# Editing a nanobody against a WYL domain-containing protein

The target, a WYL domain-containing protein from Brevibacillus laterosporus (or possibly one domain of it), had this sequence: MDWLINSEQNGKNLVPFVVELTRDGTRQAKSILDLVRVVEERCDGTGWIDTRIPRTEIPFYAELVWNLGMEAMAKEPQELISYVREKIKKMAEHYQ

The starting nanobody had this sequence: EVQLVESGGGLVQAGGSLRLSCVASGITVSGRALAWYRQPPGNERDWVATIIKSLPLYADSVKGRFTVSRDNAKNTLYLQMNSLEPEDTATYYCWDFGIRIWGQGTLVTVSS

Backbone model:
Amino acid sequence: MDWLINSEQNGKNLVPFVVELTRDGTRQAKSILDLVRVVEERCDGTGWIDTRIPRTEIPFYAELVWNLGMEAMAKEPQELISYVREKIKKMAEHYQ
Amino acid sequence: EVQLVESGGGLVQAGGSLRLSCVASGITVSGRALAWYRQPPGNERDWVATIIKSLPLYADSVKGRFTVSRDNAKNTLYLQMNSLEPEDTATYYCWDFGIRIWGQGTLVTVSS
């Protein structure tokens, strides 16, 4: 019994993480996330992510999606999408 | 065997600074997705910061105050924490996304 079991217990709260990626988004996401191997690529070079992540990792993945900007479109989870929408709102207000 | 060992925690007054270290063995930190999480007393672990290659990402609550970095020569991940607030009180953990292991943690207590 050890940290491996703690990692599995943290995994009990998995949520879907689904993202569509442009060609440039796929290249960037593969470079960033290659250690977790979640990025799939199509023949035309576009890509996607369709995996499950612990809820505790949502803020990290939300910031990652934000960093990819227009090259990524998150489809799930809703909590992540709301995070991104809030950042967009704050940025729009900043430039008002 | 892969190990992550955190250190540098302690008691600090609000407004103060601390630097945490996470020394890795059994893996190289270069190019890896490595993160800091924290667990406040009685609560779940919260994401703090991640560094992927040279890209740092931060939770909104620490952005501008904390800096994550790595030293590949020392095989070490750092978290520089400035302008500490009592709500930063937690046990801080190092995490590797690829092999999904935690360190044992280092306690940071920020007094008001």
């Amino acid at each position: 019994m050890d940290w491996l079991i703690n990692s599995e217990q943290n995994g009990k709260n998995l949520v879907p993480f689904v993202v569509e990626l442009t060609r440039d988004g796929t290249r960037q996401a593969k470079s960033i996330l290659d250690l977790v191997r979640v990025v799939e690529e199509r023949c035309d070079g576009t890509g996607w992510i369709d995996t499950r992540i612990p809820r505790t990792e949502i803020p990290f993945y939300a910031e990652l999606v934000w960093n990819l900007g227009m090259e990524a479109m998150a489809k799930e989870p809703q909590e992540l999408i709301s995070y991104v929408r809030e950042k967009i709102k704050k940025m729009a207000e900043h430039y008002q | 065997e892969v190990q992550l060992v955190e250190s540098g925690g302690g008691l600090v007054q609000a407004g103060g600074s601390l630097r945490l270290s996470c020394v890795a063995s059994g893996i190289t930190v270069s190019g890896r997705a490595l993160a800091w999480y924290r667990q406040p007393p009685g609560n779940e672990r919260d994401w703090v910061a991640t560094i992927i290659k040279s890209l740092p990402l931060y939770a909104d609550s620490v952005k501008g105050r904390f800096t994550v970095s790595r030293d590949n020569a020392k095989n070490t991940l750092y978290l520089q924490m400035n302008s500490l607030e009592p709500e930063d009180t937690a046990t801080y953990y190092c995490w590797d996304f690829g092999i999904r292991i935690w360190g044992q943690g280092t306690l940071v207590t920020v007094s008001s």

The site was mostly helical. Target F60 lay against binder W47 in the framework, T50, I52 and L57 in CDR2, and F97 in CDR3, while target I32 met binder I52 and L55. Around this hydrophobic patch, binder D60, K63 and R100 formed salt bridges with target K87, E63 and E57, respectively.

All structures and binding outcomes here were computed predictions, not experimental measurements. Each variant was made from the best design so far, called the reference. Numbering is sequential along each chain and follows no antibody scheme.

## 1. W95Q

Binder W95, in CDR3, only grazed target E57. Engineered into the starting design, W95Q tightened predicted binding, and the variant became the reference. Glutamine made equally little contact with E57, but binder F97 now also rested on target Y61. Removing the bulky indole may have let CDR3 settle more closely.

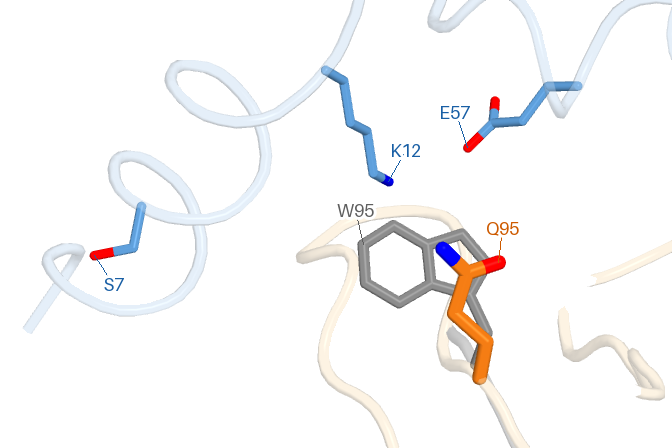
W95Q near target S7, K12 and E57, with the old side chain gray, the new one orange and target residues blue. These views use one predicted model apiece and draw its polar contacts as dashes; the discussion ignores those that don't recur across predictions.

## 2. I52V

Binder I52, in CDR2, lay against target I32 and F60. In models of the complex, the I52V variant bound about as favorably as the reference and was not kept. Valine retained both contacts, suggesting that the extra carbon of isoleucine contributed little.

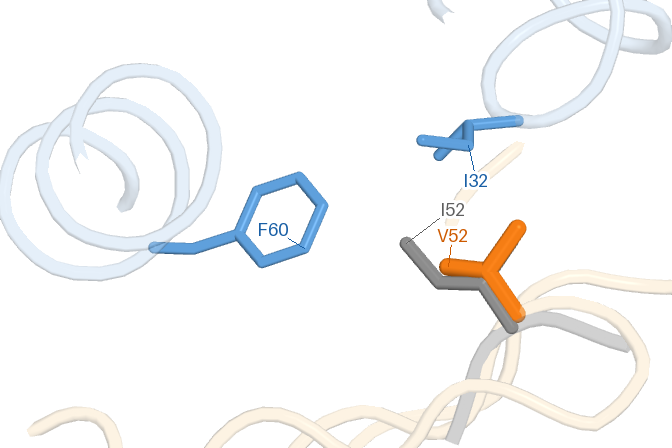
I52V beside target I32 and F60.

## 3. G31R

Binder G31, in CDR1, scarcely reached target L35. For G31R, the predicted change in binding was negligible, and the reference stood. Arginine also only brushed L35, although binder R100 gained packing against target E57. Position 31 was probably too peripheral for the added side chain to matter.

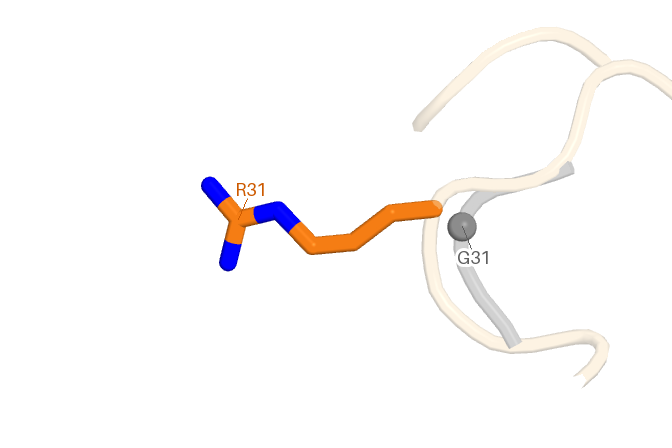
G31R, with no target residue close enough to be drawn.

## 4. F97D

Binder F97, in CDR3, nestled against target E57, F60 and Y61. With F97D in the binder, the complex was expected to be far less stable, and the edit was discarded. No reliable binding arrangement emerged. Aspartate probably failed to replace the aromatic packing while bringing a negative charge near target E57.

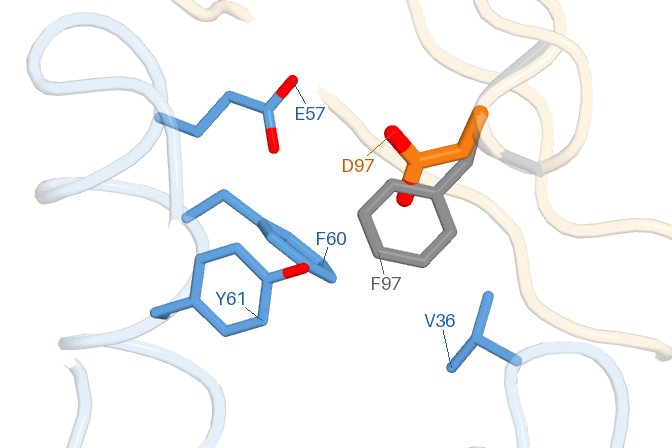
F97D laid onto the earlier design's pose, with target V36, E57, F60 and Y61.

## 5. L55Y

Binder L55, in CDR2, rested on target I32. With L55Y, predicted affinity fell far below that of the reference, so leucine stayed. The variant could not be placed on the target with confidence, leaving its contacts unknown. A larger, rigid ring may have fitted poorly beside I32.

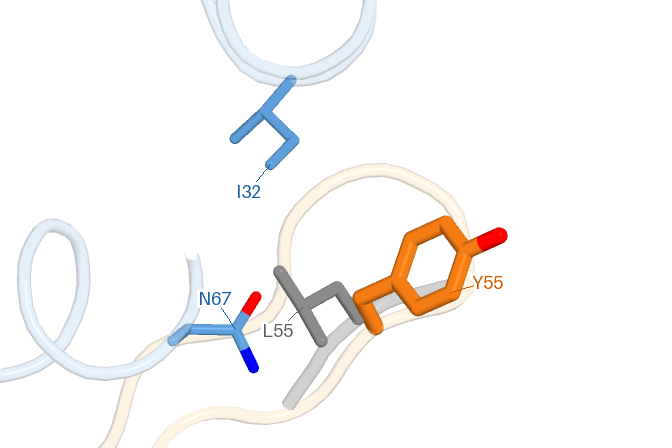
L55Y laid onto the earlier design's pose, with target I32 and N67.

## 6. R100W

Binder R100, in CDR3, formed a salt bridge with target E57. Introduced into the reference, R100W loosened predicted binding and was dropped. Tryptophan lay against target N6, N10 and E57, and the binder shifted. The added packing on these polar residues apparently did not make up for the lost charge pair.

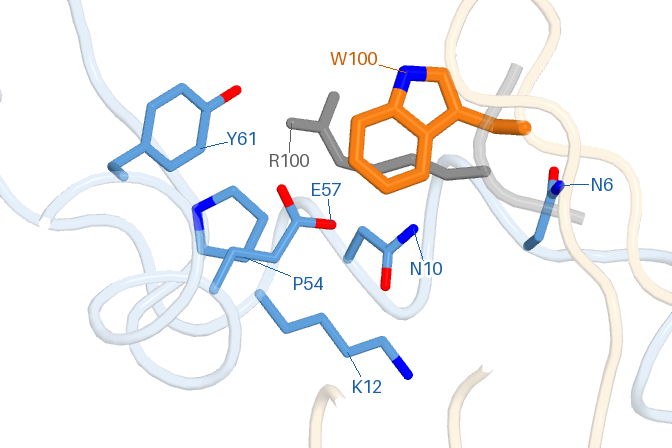
R100W among target N6, N10, K12, P54, E57 and Y61.

## 7. A33L/I52V/Q95Y

Binder A33 in CDR1 grazed target L35, binder I52 contacted target I32 and F60, and binder Q95 brushed target E57. In the modelled complex, A33L/I52V/Q95Y bound far more favorably than the reference and replaced it.

The binder shifted, with its L33 against target V36 and F60 and its V52 against target I32 alone. Binder Y95 packed against and hydrogen-bonded to target E57. Framework Y37 gained packing on target T56 and a hydrogen bond to its backbone, while binder L57 lost target N67. Fuller hydrophobic coverage and new hydrogen bonds plausibly both helped, but no single edit could be credited, and I52V alone had been neutral.

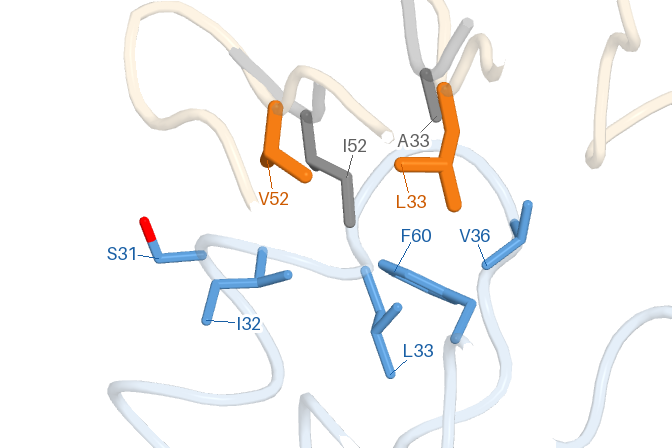
I52V and A33L with target S31, I32, L33, V36 and F60.

## 8. T50W

Binder T50, in CDR2, sat against target F60. The computed effect of T50W was a large decrease in binding, and threonine was retained. Tryptophan reached target F60 and E63, and binder W102 gained target T56, but binder W47 and L57 both lost their packing on F60. The indole probably crowded its neighbors off the central ring.

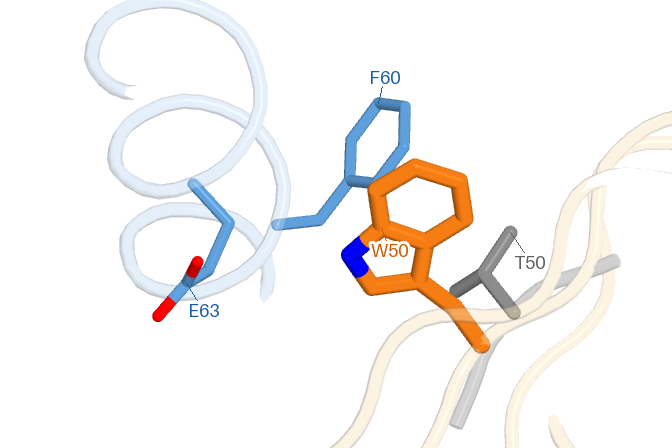
T50W beside target F60 and E63.

## 9. P56T

Binder P56, in CDR2, had no consistent contact with the target. Once the binder acquired P56T, the complex was predicted to be more stable, and this variant became the reference. Threonine made no lasting contact either, but binder R32 now met target L35, and binder L57 regained target N67. The benefit was presumably indirect, perhaps through release of proline's constraint on the backbone.

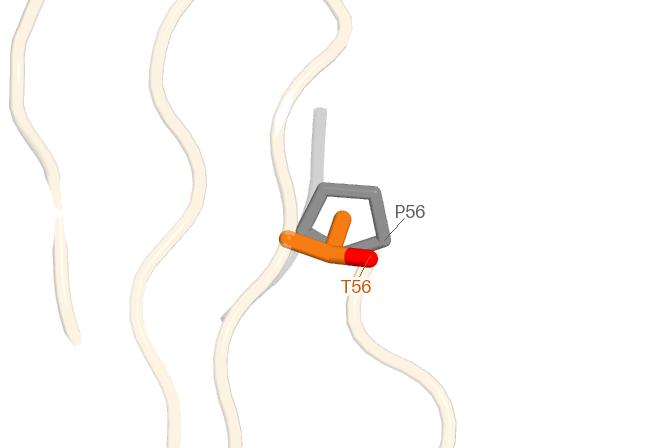
P56T, with no target residue near enough to be shown.

## 10. Y95L

Binder Y95 both packed against and hydrogen-bonded to target E57. With Y95L, modelled affinity decreased sharply relative to the reference, and the edit was rejected. Leucine found no regular partner, and binder F97 lost target Y61. This single edit supported a role for tyrosine, whose reach and hydroxyl probably suited the target's carboxylate better than a shorter, nonpolar group.

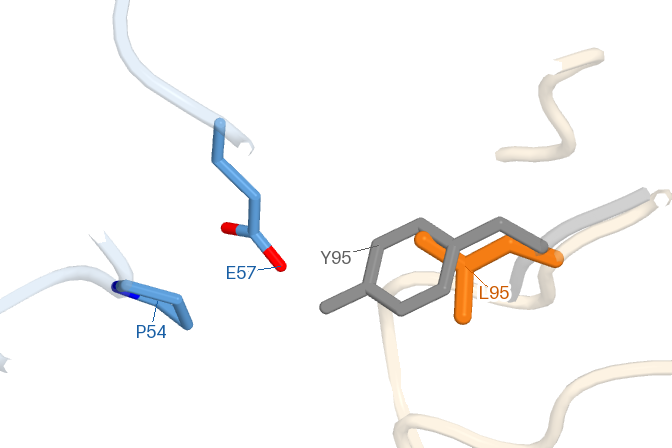
Y95L near target P54 and E57.

## 11. L55M

Binder L55 still lay against target I32. Built into the reference, L55M roughly preserved predicted binding and was not adopted. Methionine kept the I32 contact, although binder L57 lost target N67. Given the earlier result with tyrosine, this position seemed to accept a flexible hydrophobic chain more readily than an aromatic ring.

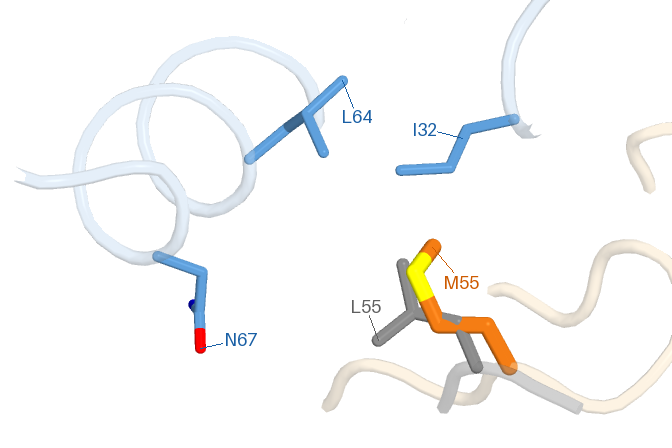
L55M with target I32, L64 and N67.

## 12. K53Y/F97W/R100V

Binder K53, in CDR2, hydrogen-bonded to the backbone of target S31 and formed a salt bridge with target D34. Binder F97 contacted target E57, F60 and Y61, while binder R100 lay on target P54 and paired with E57. In the calculations, K53Y/F97W/R100V bound far less favorably than the reference and was set aside.

No dependable pose was found. Removing two salt bridges while enlarging a closely packed ring could have caused the loss, but the three effects could not be separated.

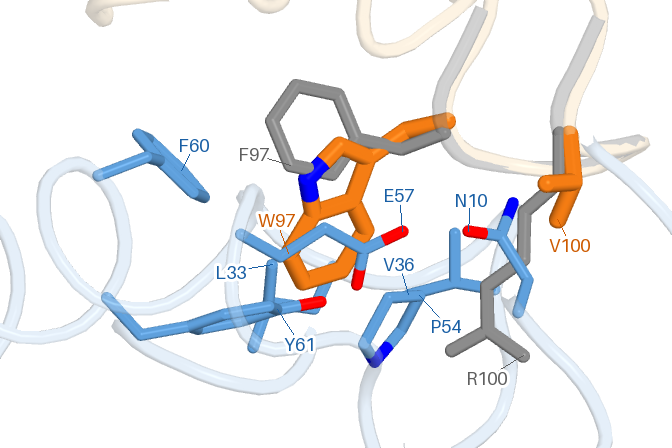
F97W and R100V laid onto the earlier design's pose, with target N10, L33, V36, P54, E57, F60 and Y61.

## 13. R32L

Binder R32, in CDR1, leaned on target L35. The predicted binding change for R32L was essentially nil, so arginine remained. Leucine only skimmed L35, and binder L33 lost its packing on target F60. Neither contact appeared decisive in this setting.

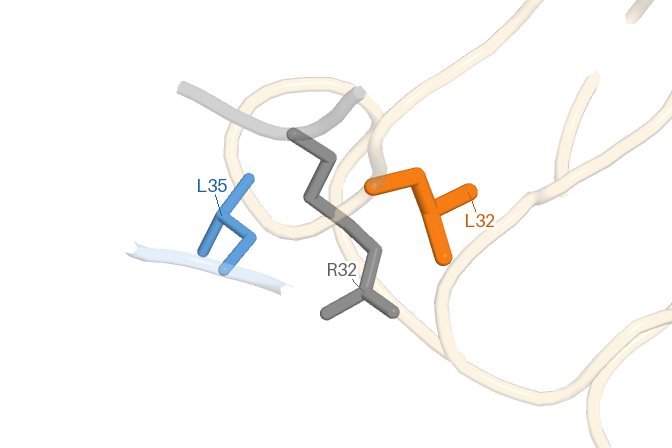
R32L beside target L35.

## 14. T50R/Y95H/F97H

Binder T50 touched target F60, binder Y95 hydrogen-bonded to target E57, and binder F97 lay against both of those target residues and Y61. Given T50R/Y95H/F97H, the complex was expected to be much less stable, and the reference was kept.

The binder's placement became uncertain. A long charged chain and a more polar ring probably suited the surroundings of target F60 poorly, and histidine at binder position 95 may have fallen short of target E57. The share of each edit remained unknown.

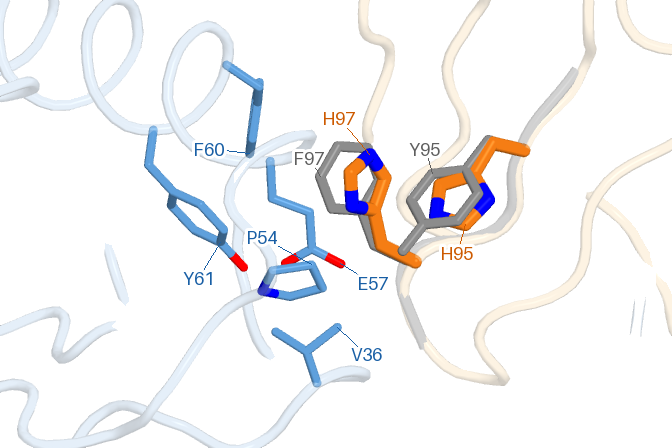
F97H and Y95H laid onto the earlier design's pose, with target V36, P54, E57, F60 and Y61.

## 15. F97E

The ring of binder F97 lay among target E57, F60 and Y61. With F97E, predicted affinity decreased relative to the reference, and phenylalanine stayed.

Glutamate packed against and hydrogen-bonded to target Y61, but lost F60 and sat near the like charge of E57. Binder R100 lost its salt bridge, and binder Y37 lost its hold on target T56. As with aspartate, repulsion and reduced hydrophobic packing were the likely causes.

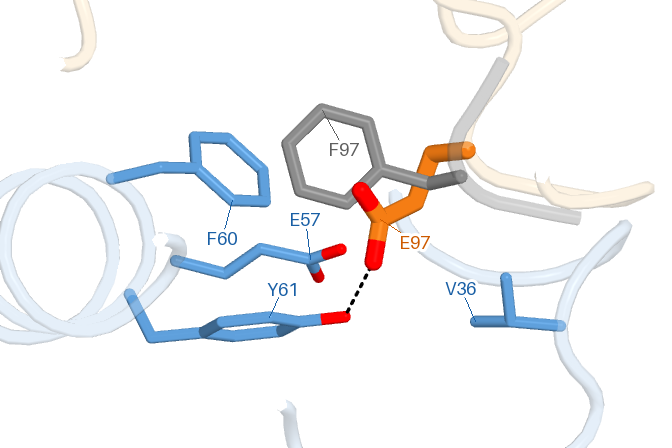
F97E among target V36, E57, F60 and Y61.

## 16. L57Y/F97A/I101Y

Binder L57 contacted target F60, E63, L64 and N67, and binder F97 contacted target E57, F60 and Y61. Binder I101, in CDR3, had no persistent partner. Engineered into the reference, L57Y/F97A/I101Y greatly loosened predicted binding and was not carried forward.

The variant gave no trustworthy pose. Stripping one ring from target F60 while pressing another into a leucine's space may have disrupted the core, although no edit was tested alone.

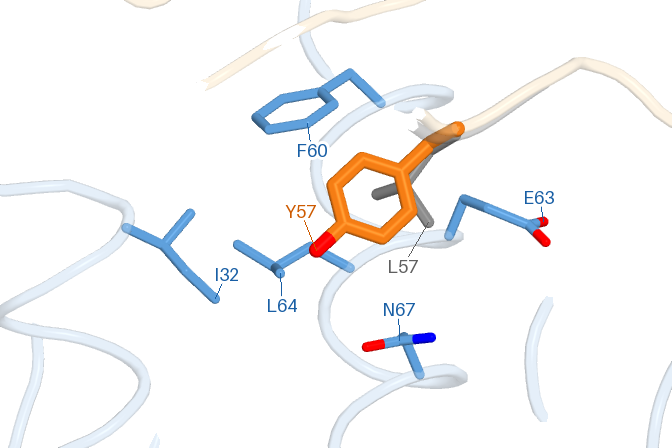
L57Y laid onto the earlier design's pose, with target I32, F60, E63, L64 and N67.

## 17. L57K

Binder L57, in CDR2, spanned the helical face formed by target F60, E63, L64 and N67. In models of the complex, the L57K variant bound far less favorably than the reference and was discarded. The binder took a different pose, with lysine against target D34 and F60 and salt-bridged to target E57. The original, largely hydrophobic seat probably could not accommodate a charge, and the new salt bridge did not appear to compensate.

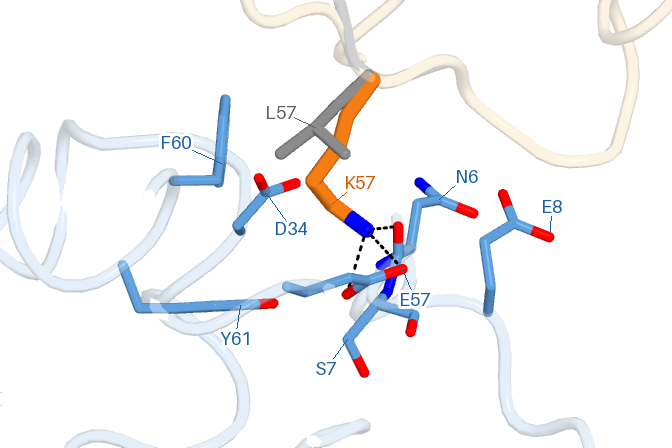
L57K with the old binder laid onto the new pose, showing target N6, S7, E8, D34, E57, F60 and Y61.

## The final design and the target's preferences

The best design was variant 9, which carried A33L/I52V/P56T/W95Y relative to the start. It was predicted to bind far better than the starting nanobody, and its interface was modelled with confidence.

Its sequence was: EVQLVESGGGLVQAGGSLRLSCVASGITVSGRLLAWYRQPPGNERDWVATIVKSLTLYADSVKGRFTVSRDNAKNTLYLQMNSLEPEDTATYYCYDFGIRIWGQGTLVTVSS

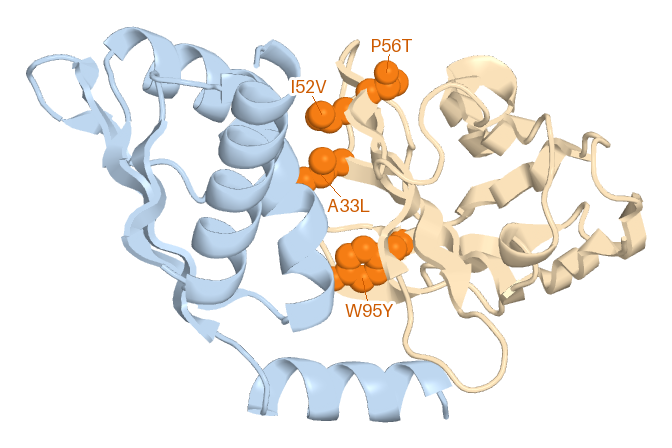
The whole final complex, with the target pale blue, the binder pale orange and side chains that differ from the start as orange spheres.

The predictions favored a closely fitted, mostly hydrophobic surface around target F60, supplied by binder L33, W47, T50, L57 and F97. Single edits supported keeping a small residue at position 50, leucine at 57 and phenylalanine at 97. Against target I32, they favored moderate hydrophobic side chains on the binder: valine or isoleucine at 52, and leucine or methionine at 55.

At the rim, the predictions favored polar partners for target E57, with binder Y95 providing a hydrogen bond and binder R100 a salt bridge. Binder K53 paired with target D34, and binder Y37 held target T56, though neither was edited alone. Threonine was preferred to proline at binder position 56 despite making no steady contact, while positions 31 and 32 tolerated the edits tried.

The predictions argued against large rings at binder positions 50 and 55, lysine at 57, an acid at 97, and hydrophobic replacements for Y95 or R100. New contacts did not pay when they came at the cost of crowding the residues around target F60 or giving up a polar partner of target E57.